Biochemist: The target is an Acb2/Tad1 hairpin domain-containing protein from Pseudomonadota, possibly just one domain of it: MKEQHAKIKGYRDLSADEIALMNEGKDLAQKVGEFVGKLEAAEFAKSNLEVPDKRWLAIGKTDLQKGFMAVIRSIAKPTTF

The starting binder is a nanobody, numbered sequentially along its chain: QVQLVESGGGLVQPGGRLRLSCAASGFNLKYVYFQWYRQSPGTERELVAAISGSDGSTDYGDSVKGRFTISRDNAKTTVYLEMNSLKPEDTATYYCSAQGLLDRYWGRGTQVTVSS

The two are predicted to dock like this:
């Protein structure tokens, strides 16, 4: 059986300050997600004359998700690929 | 553990009222975008109402605008849907949803039936 590297799973113990920074990043991501969610909801709920372009919104959402995941991960300084 | 639990559904006559509740637990709710969706058999889920966790701004589907009100009680971490002037067309399973950029969560749903 191939041993997972069970002793270390790509992360080290985090300090209280590092945990606080990661939580701050997650809070910011939640706020961005709130905005994206409002734009996604516009096609169902609003009487606006314009609905956001779905293709650009999907591209933007994906890029924001990837960006936030990378930035938050950078605080943890993972030790594996 | 993140959970959303809906309650308050039931059987009501046309013109009646119901108040749905969605109790949220297990995550930071500060910036969560809360939504109520509904679904009738054979249809896709339809957005009913939404409320911003950060500023309390609301959105409503055209079919419920003026009849339904979404609200949030931050102290109890609960989202409400006040449903007035109910019509048979409002019959559906109602779902609470919490959406962030990285995650989306759904409750199990509560049944609302409007029938004479």
């Amino acid at each position: 059986m191939k041993e997972q590297h069970a002793k270390i799973k790509g992360y080290r113990d985090l300090s209280a300050d590092e945990i606080a920074l990661m939580n701050e990043g997650k809070d910011l991501a939640q706020k961005v997600g709130e905005f994206v969610g409002k734009l996604e909801a516009a096609e169902f709920a609003k009487s606006n004359l314009e609905v956001p372009d779905k293709r650009w919104l999907a591209i933007g959402k994906t890029d924001l998700q990837k960006g936030f995941m990378a930035v938050i991960r950078s605080i943890a300084k993972p030790t594996t690929f | 553990q993140v959970q959303l639990v809906e309650s308050g559904g039931g059987l009501v006559q046309p013109g009646g009222r119901l108040r749905l509740s969605c109790a949220a637990s297990g995550f930071n709710l500060k910036y969560v975008y809360f939504q109520w969706y509904r679904q009738s058999p054979g249809t896709e889920r339809e957005l009913v109402a939404a409320i911003s966790g950060s500023d309390g701004s609301t959105d409503y589907g055209d079919s419920v605008k003026g009849r339904f009100t979404i609200s949030r009680d931050n102290a109890k971490t609960t989202v409400y849907l006040e449903m007035n002037s109910l019509k048979p067309e409002d019959t559906a399973t109602y779902y609470c949803s919490a959406q962030g950029l990285l995650d989306r969560y759904w409750g199990r749903g509560t049944q609302v039936t409007v029938s004479s």

Where is the site?

Structural biologist: Mostly on the target's helices, from K26 to F44 and from K61 to M69, plus loop residues A45 to S47. All structures and binding effects here are computational predictions, not measurements. The starting nanobody cannot be placed reliably. Each step mutates the best design so far, the parent.

Biochemist: How would you characterise the impact of Y31F, in CDR1, on the bound state?

Structural biologist: Its predicted stability is about the same. F31 lies against the target's D27, Q30 and K31, but the parent offers no dependable pose for comparison. Removing the hydroxyl seems to matter little, and Y31 stays.

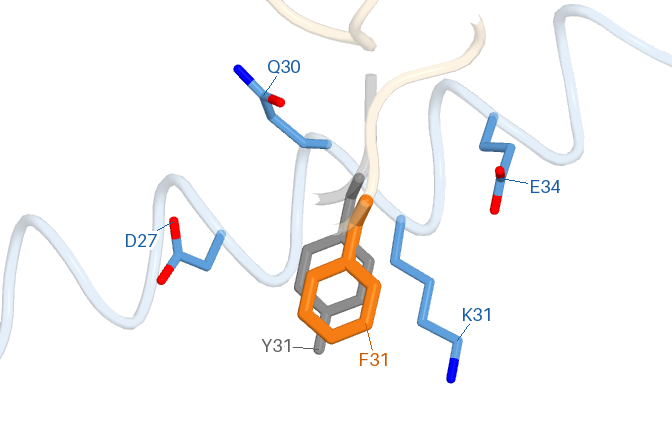
Y31F near the target's D27, Q30, K31 and E34, with the old side chain gray, the new one orange and target residues blue. In every panel, a dashed line is a polar contact in that particular model; the text follows the consensus of the predictions, so the two can differ.

Biochemist: If the L102F variant were made, would it lose grip on the target?

Structural biologist: No, its predicted grip tightens greatly. A credible pose emerges, with F102 in CDR3 resting on the target's Q65 and M69. A broad aromatic ring probably covers the methionine better than leucine can. This becomes the parent.

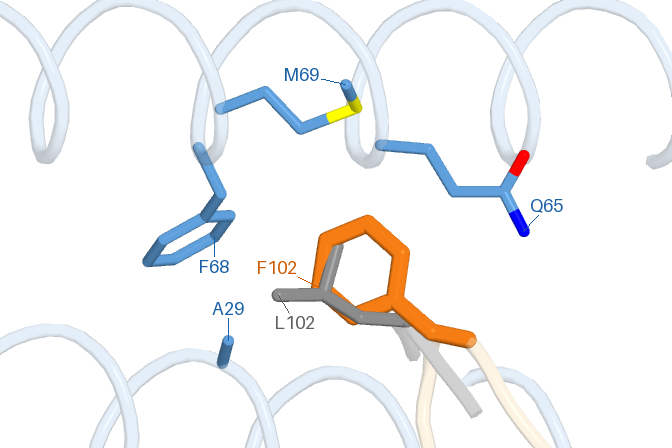
L102F near the target's A29, Q65, F68 and M69.

Biochemist: Would S52K, in CDR2, disrupt binding?

Structural biologist: No, it is predicted to enhance binding. Serine hydrogen-bonds to the target's E34, whereas lysine lies along that glutamate. The larger contact surface may outweigh bringing a positive charge near the target's K38. K52 is kept.

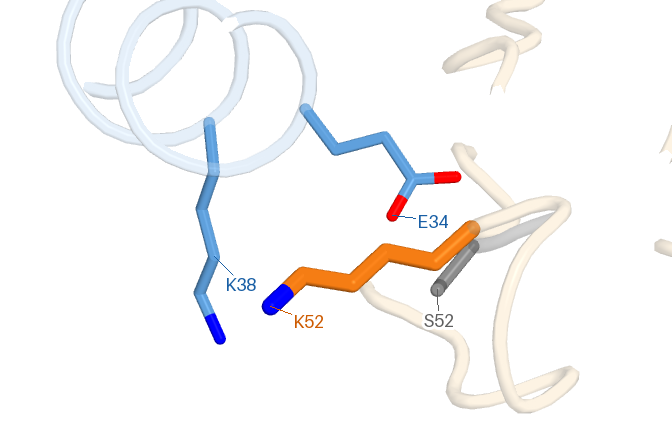
S52K beside the target's E34 and K38.

Biochemist: What does Y31R/V32Y do to the bound state?

Structural biologist: The model has it stabilised, and both mutations carry forward. Where Y31 leaned on the target, R31 forms a salt bridge with its D27 and hydrogen-bonds to its Q30 and K26 backbone. Binder position 32 only grazes the target before and after.

The binder's K30 backbone gains a hydrogen bond to target Q30, and K52 no longer crowds target K38, though binder R45 and L101 lose touch with target F44 and L64, respectively. Arginine suits this polar patch, but neither mutation can take sole credit.

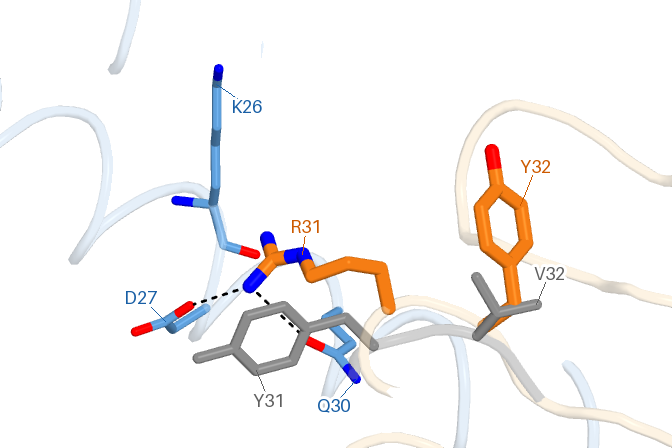
Y31R/V32Y near the target's K26, D27 and Q30, with the old binder laid onto the new pose.

Biochemist: Would the K52Y variant lose its grip?

Structural biologist: Yes, the predicted grip loosens sharply. Tyrosine reaches the target's K38 as well as E34, but the binder loses the D59 salt bridge to K38 and the R31 hydrogen bond to target Q30. Those losses may contribute, although they hardly explain so large a drop. The parent stands.

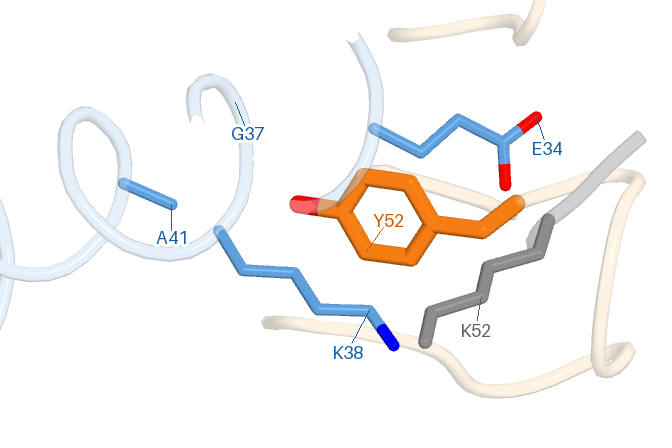
K52Y near the target's E34, G37, K38 and A41.

Biochemist: Would Y33D/L101V disrupt binding?

Structural biologist: Yes, severely in the prediction, leaving no trustworthy pose. In the parent, Y33 in CDR1 covers the target's E34, G37 and K38. L101 in CDR3 nestles against target A29, V32, G33 and Q65, with a backbone hydrogen bond to Q65. Both replacements are smaller, and aspartate may repel E34, so either could be responsible. Neither is kept.

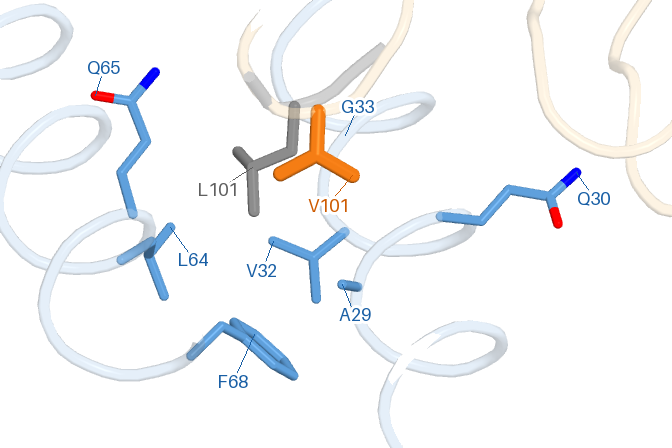
L101V laid onto the earlier design's pose, amid the target's A29, Q30, V32, G33, L64, Q65 and F68.

Biochemist: How does K52Y/Q99A/G100D affect the bound state?

Structural biologist: It is predicted to be stabilised, making this the new parent. Y52 again spans the target's E34 and K38. In CDR3, A99 gives up glutamine's hydrogen bond to target E40, and position 100 has no lasting contact either way.

Binder R45 regains target F44, while binder D55 comes near the like-charged E34. The binder's Y33 and D59 lose their interactions with K38, and its L47 leaves target A41. Since K52Y alone fared badly, the CDR3 pair seems to change how tyrosine is accommodated, but the contacts don't show how.

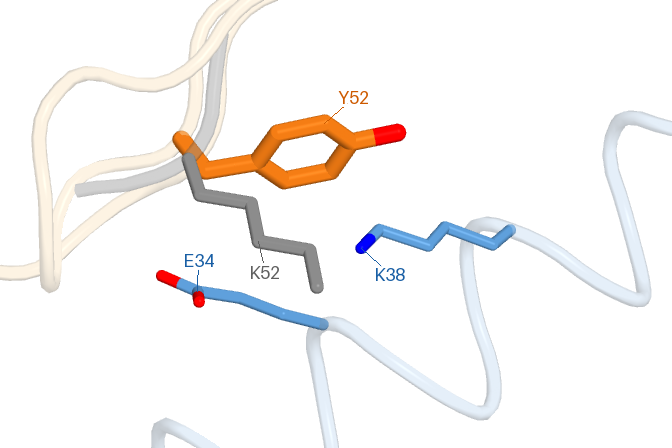
K52Y beside the target's E34 and K38.

Biochemist: If Y33K/Y52F/R104Y were made, would it lose grip?

Structural biologist: Yes, its grip is expected to loosen greatly, and the pose becomes uncertain. The binder gives up the Y33 ring over target E34 and G37, the Y52 hydroxyl, and R104's glancing contact with target E40 from CDR3. Their effects can't be separated, and the parent stays.

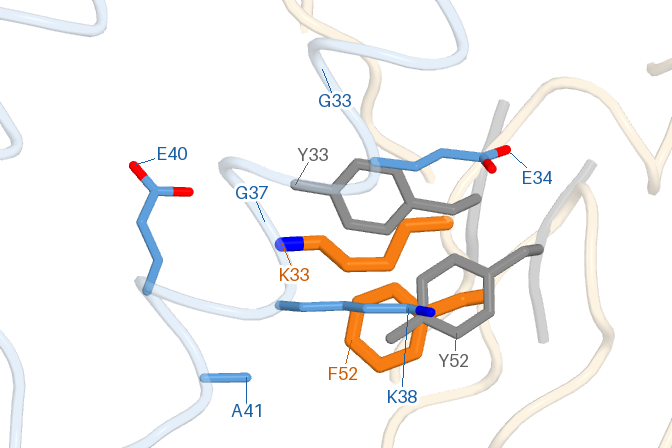
Y33K/Y52F near the target's G33, E34, G37, K38, E40 and A41.

Biochemist: Would K30L/L101D/F102Q disrupt binding?

Structural biologist: Yes, predicted binding weakens, so it is set aside. Backbone hydrogen bonds survive, from binder L30 to target Q30 and from binder D101 to target Q65. But D101 loses leucine's snug fit against target G33 and Q65, and Q102 merely brushes Q65, leaving M69. Lost hydrophobic contact is a plausible cause.

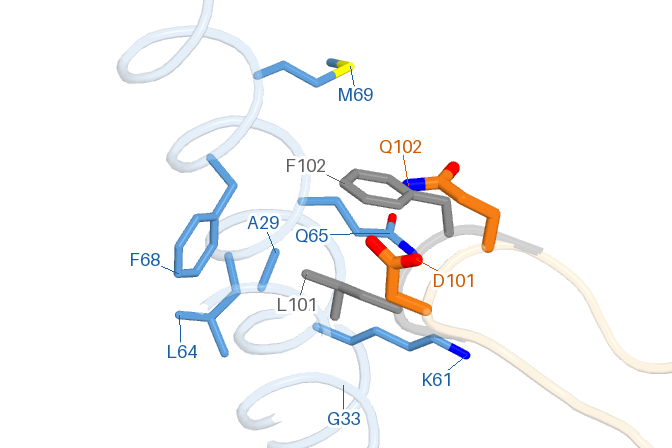
L101D/F102Q near the target's A29, G33, K61, L64, Q65, F68 and M69.

Biochemist: What is the impact of K30Y/L101V/F102S on the bound state?

Structural biologist: It is strongly destabilised in the model, with no reliable placement, and the parent remains. The binder's K30 contributes through its backbone, so I suspect the shrinking of both CDR3 side chains that cover target G33, Q65 and M69. Still, an effect of the new tyrosine can't be excluded.

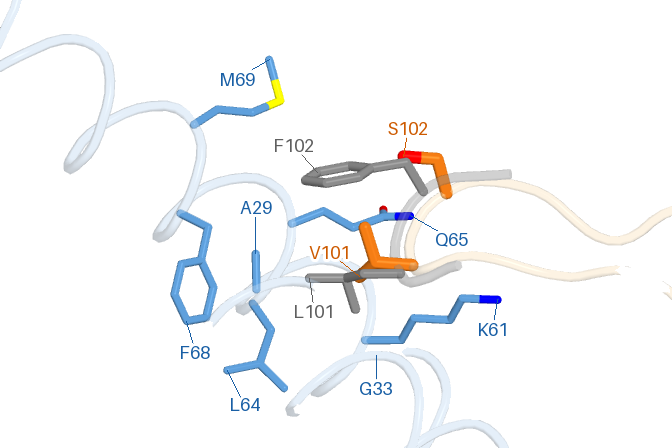
L101V/F102S near the target's A29, G33, K61, L64, Q65, F68 and M69.

Biochemist: Would the Y32R/Y33L/G53A variant lose its hold?

Structural biologist: Yes, the computed hold loosens, and it is dropped. R32 loses tyrosine's faint contact with target Q30. L33 still meets target G37 but no longer E34, while A53 in CDR2 preserves the backbone hydrogen bond to E34. Binder K30 and R31 lose their hydrogen bonds to Q30, and R31 instead leans on target K26 and Q30. CDR1 appears to sit less well.

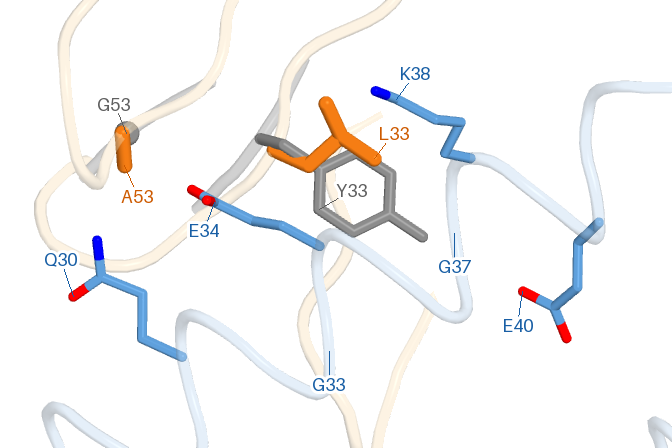
Y33L/G53A near the target's Q30, G33, E34, G37, K38 and E40.

Biochemist: Would L101D/R104Y disrupt binding?

Structural biologist: Yes, the prediction is much weaker binding and no convincing pose. Aspartate puts a charge where leucine fits against target G33 and Q65, and tyrosine removes the positive charge near target E40. A pose survived L101D in an earlier combination, so that mutation may not be the whole explanation. The parent is unchanged.

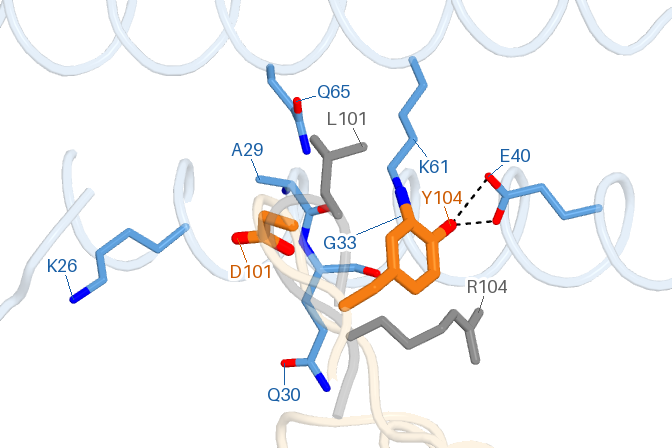
L101D/R104Y near the target's K26, A29, Q30, G33, E40, K61 and Q65.

Biochemist: How would you characterise the bound state with R31E/F102L/R104K?

Structural biologist: Destabilised, by prediction, so none of these is kept. E31 only skims target Q30, losing arginine's hydrogen bonds and its salt bridge to D27, which glutamate would tend to repel. L102 keeps target Q65 but loses M69, consistent with the earlier gain from phenylalanine. K104 loses the light touch on target E40.

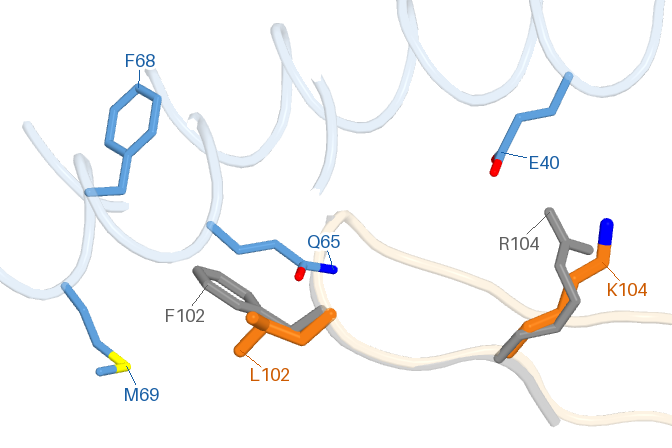
F102L/R104K near the target's E40, Q65, F68 and M69.

Biochemist: If R31K were made, would the binder lose grip?

Structural biologist: No, its predicted grip stays about the same. Lysine keeps the salt bridge to target D27 without arginine's hydrogen bonds to Q30 and the K26 backbone. That suggests the charge matters more than those bonds. R31 stays.

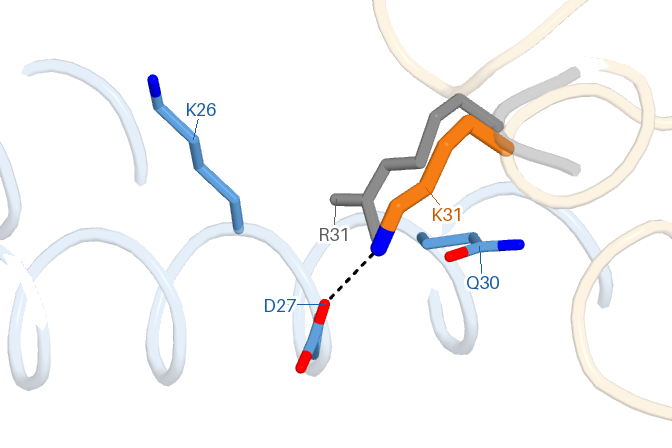
R31K beside the target's K26, D27 and Q30.

Biochemist: Would Y52K disrupt binding?

Structural biologist: Yes, modelled binding weakens, and Y52 is retained. Lysine contacts target E34 but not K38. The binder recovers Y33's contact and D59's salt bridge with K38, and L47's contact with target A41, while D55 no longer crowds E34. Those apparent gains don't explain the result. With A99 and D100 present, the earlier preference for lysine over tyrosine is reversed.

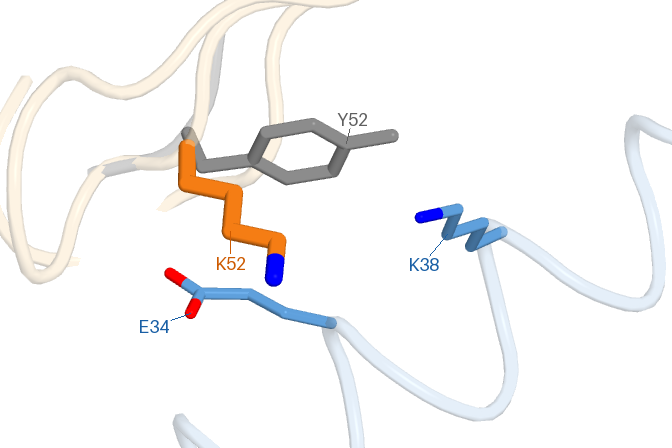
Y52K beside the target's E34 and K38.

Biochemist: What does Y33E do to the bound state?

Structural biologist: It is predicted to be destabilised, so Y33 stays. Glutamate scarcely reaches the target's E34 and G37, and relieving the charge clash between binder D55 and E34 doesn't compensate. Glycine leaves a flat spot on a helix, which a ring probably covers better than an acid that E34 would repel.

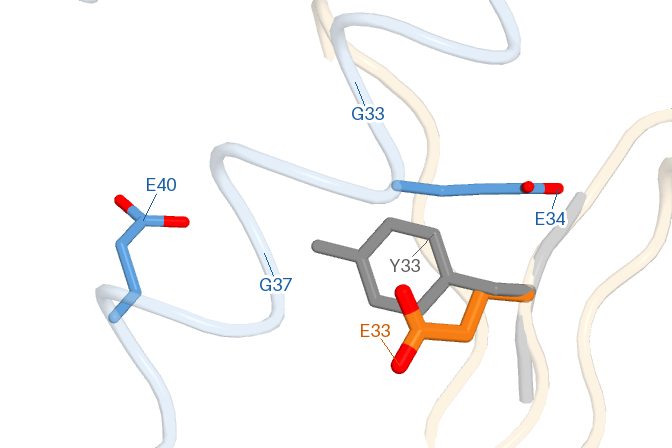
Y33E near the target's G33, E34, G37 and E40.

Biochemist: Would the Y33N/D59I/L101Y variant lose grip?

Structural biologist: Yes, the expected grip loosens greatly, with no dependable pose, and it is discarded. Asparagine removes the ring over target E34 and G37, isoleucine removes an acid lightly touching target K38, and tyrosine may be too bulky for leucine's place beside target G33. Any of them could contribute.

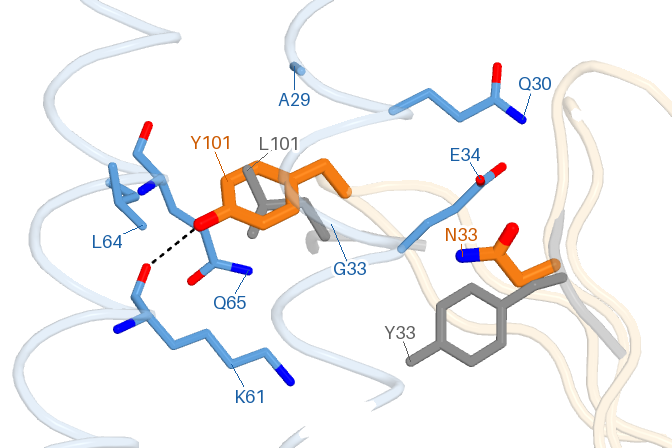
L101Y/Y33N near the target's A29, Q30, G33, E34, K61, L64 and Q65.

Biochemist: Which design is best overall?

Structural biologist: The one carrying Y31R/V32Y/S52Y/Q99A/G100D/L102F. It has a confidently modelled interface and far better predicted binding than the start: QVQLVESGGGLVQPGGRLRLSCAASGFNLKRYYFQWYRQSPGTERELVAAIYGSDGSTDYGDSVKGRFTISRDNAKTTVYLEMNSLKPEDTATYYCSAADLFDRYWGRGTQVTVSS

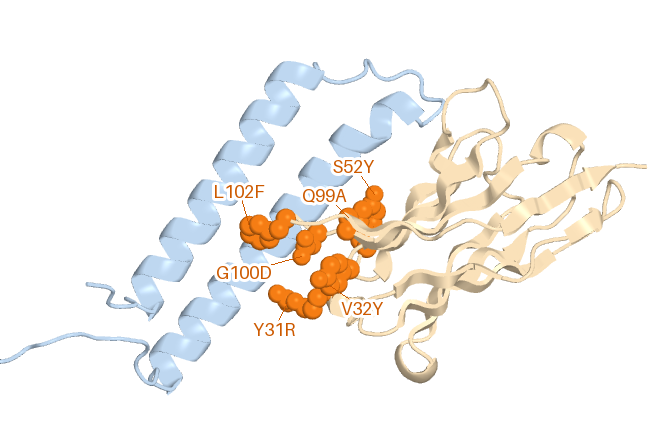
The final complex, with the target pale blue, the binder pale orange and side chains that differ from the start as orange spheres.

Biochemist: So what does this target want from a binder?

Structural biologist: The predictions favor phenylalanine at binder position 102, against target Q65 and M69, and tyrosine at 33, over target E34 and G37. Leucine at 101 appears to suit target G33 and Q65, though it is never changed alone. Position 31 takes arginine or lysine to pair with target D27. At 52, tyrosine across target E34 and K38 is favored with A99 and D100, but lysine does better with Q99 and G100.

The modelled interface also uses hydrogen bonds from the binder's K30 backbone to target Q30, and from G53 and S54 to target E34. In the binder's framework, Y37, R45 and L47 gather around target F44, and E46 meets target K46.

The predictions argue against an acid at binder position 33 and a smaller side chain at 102. Less certainly, since the evidence comes from combined mutations, they disfavor an acid at 31, replacing L101, and tyrosine at 104.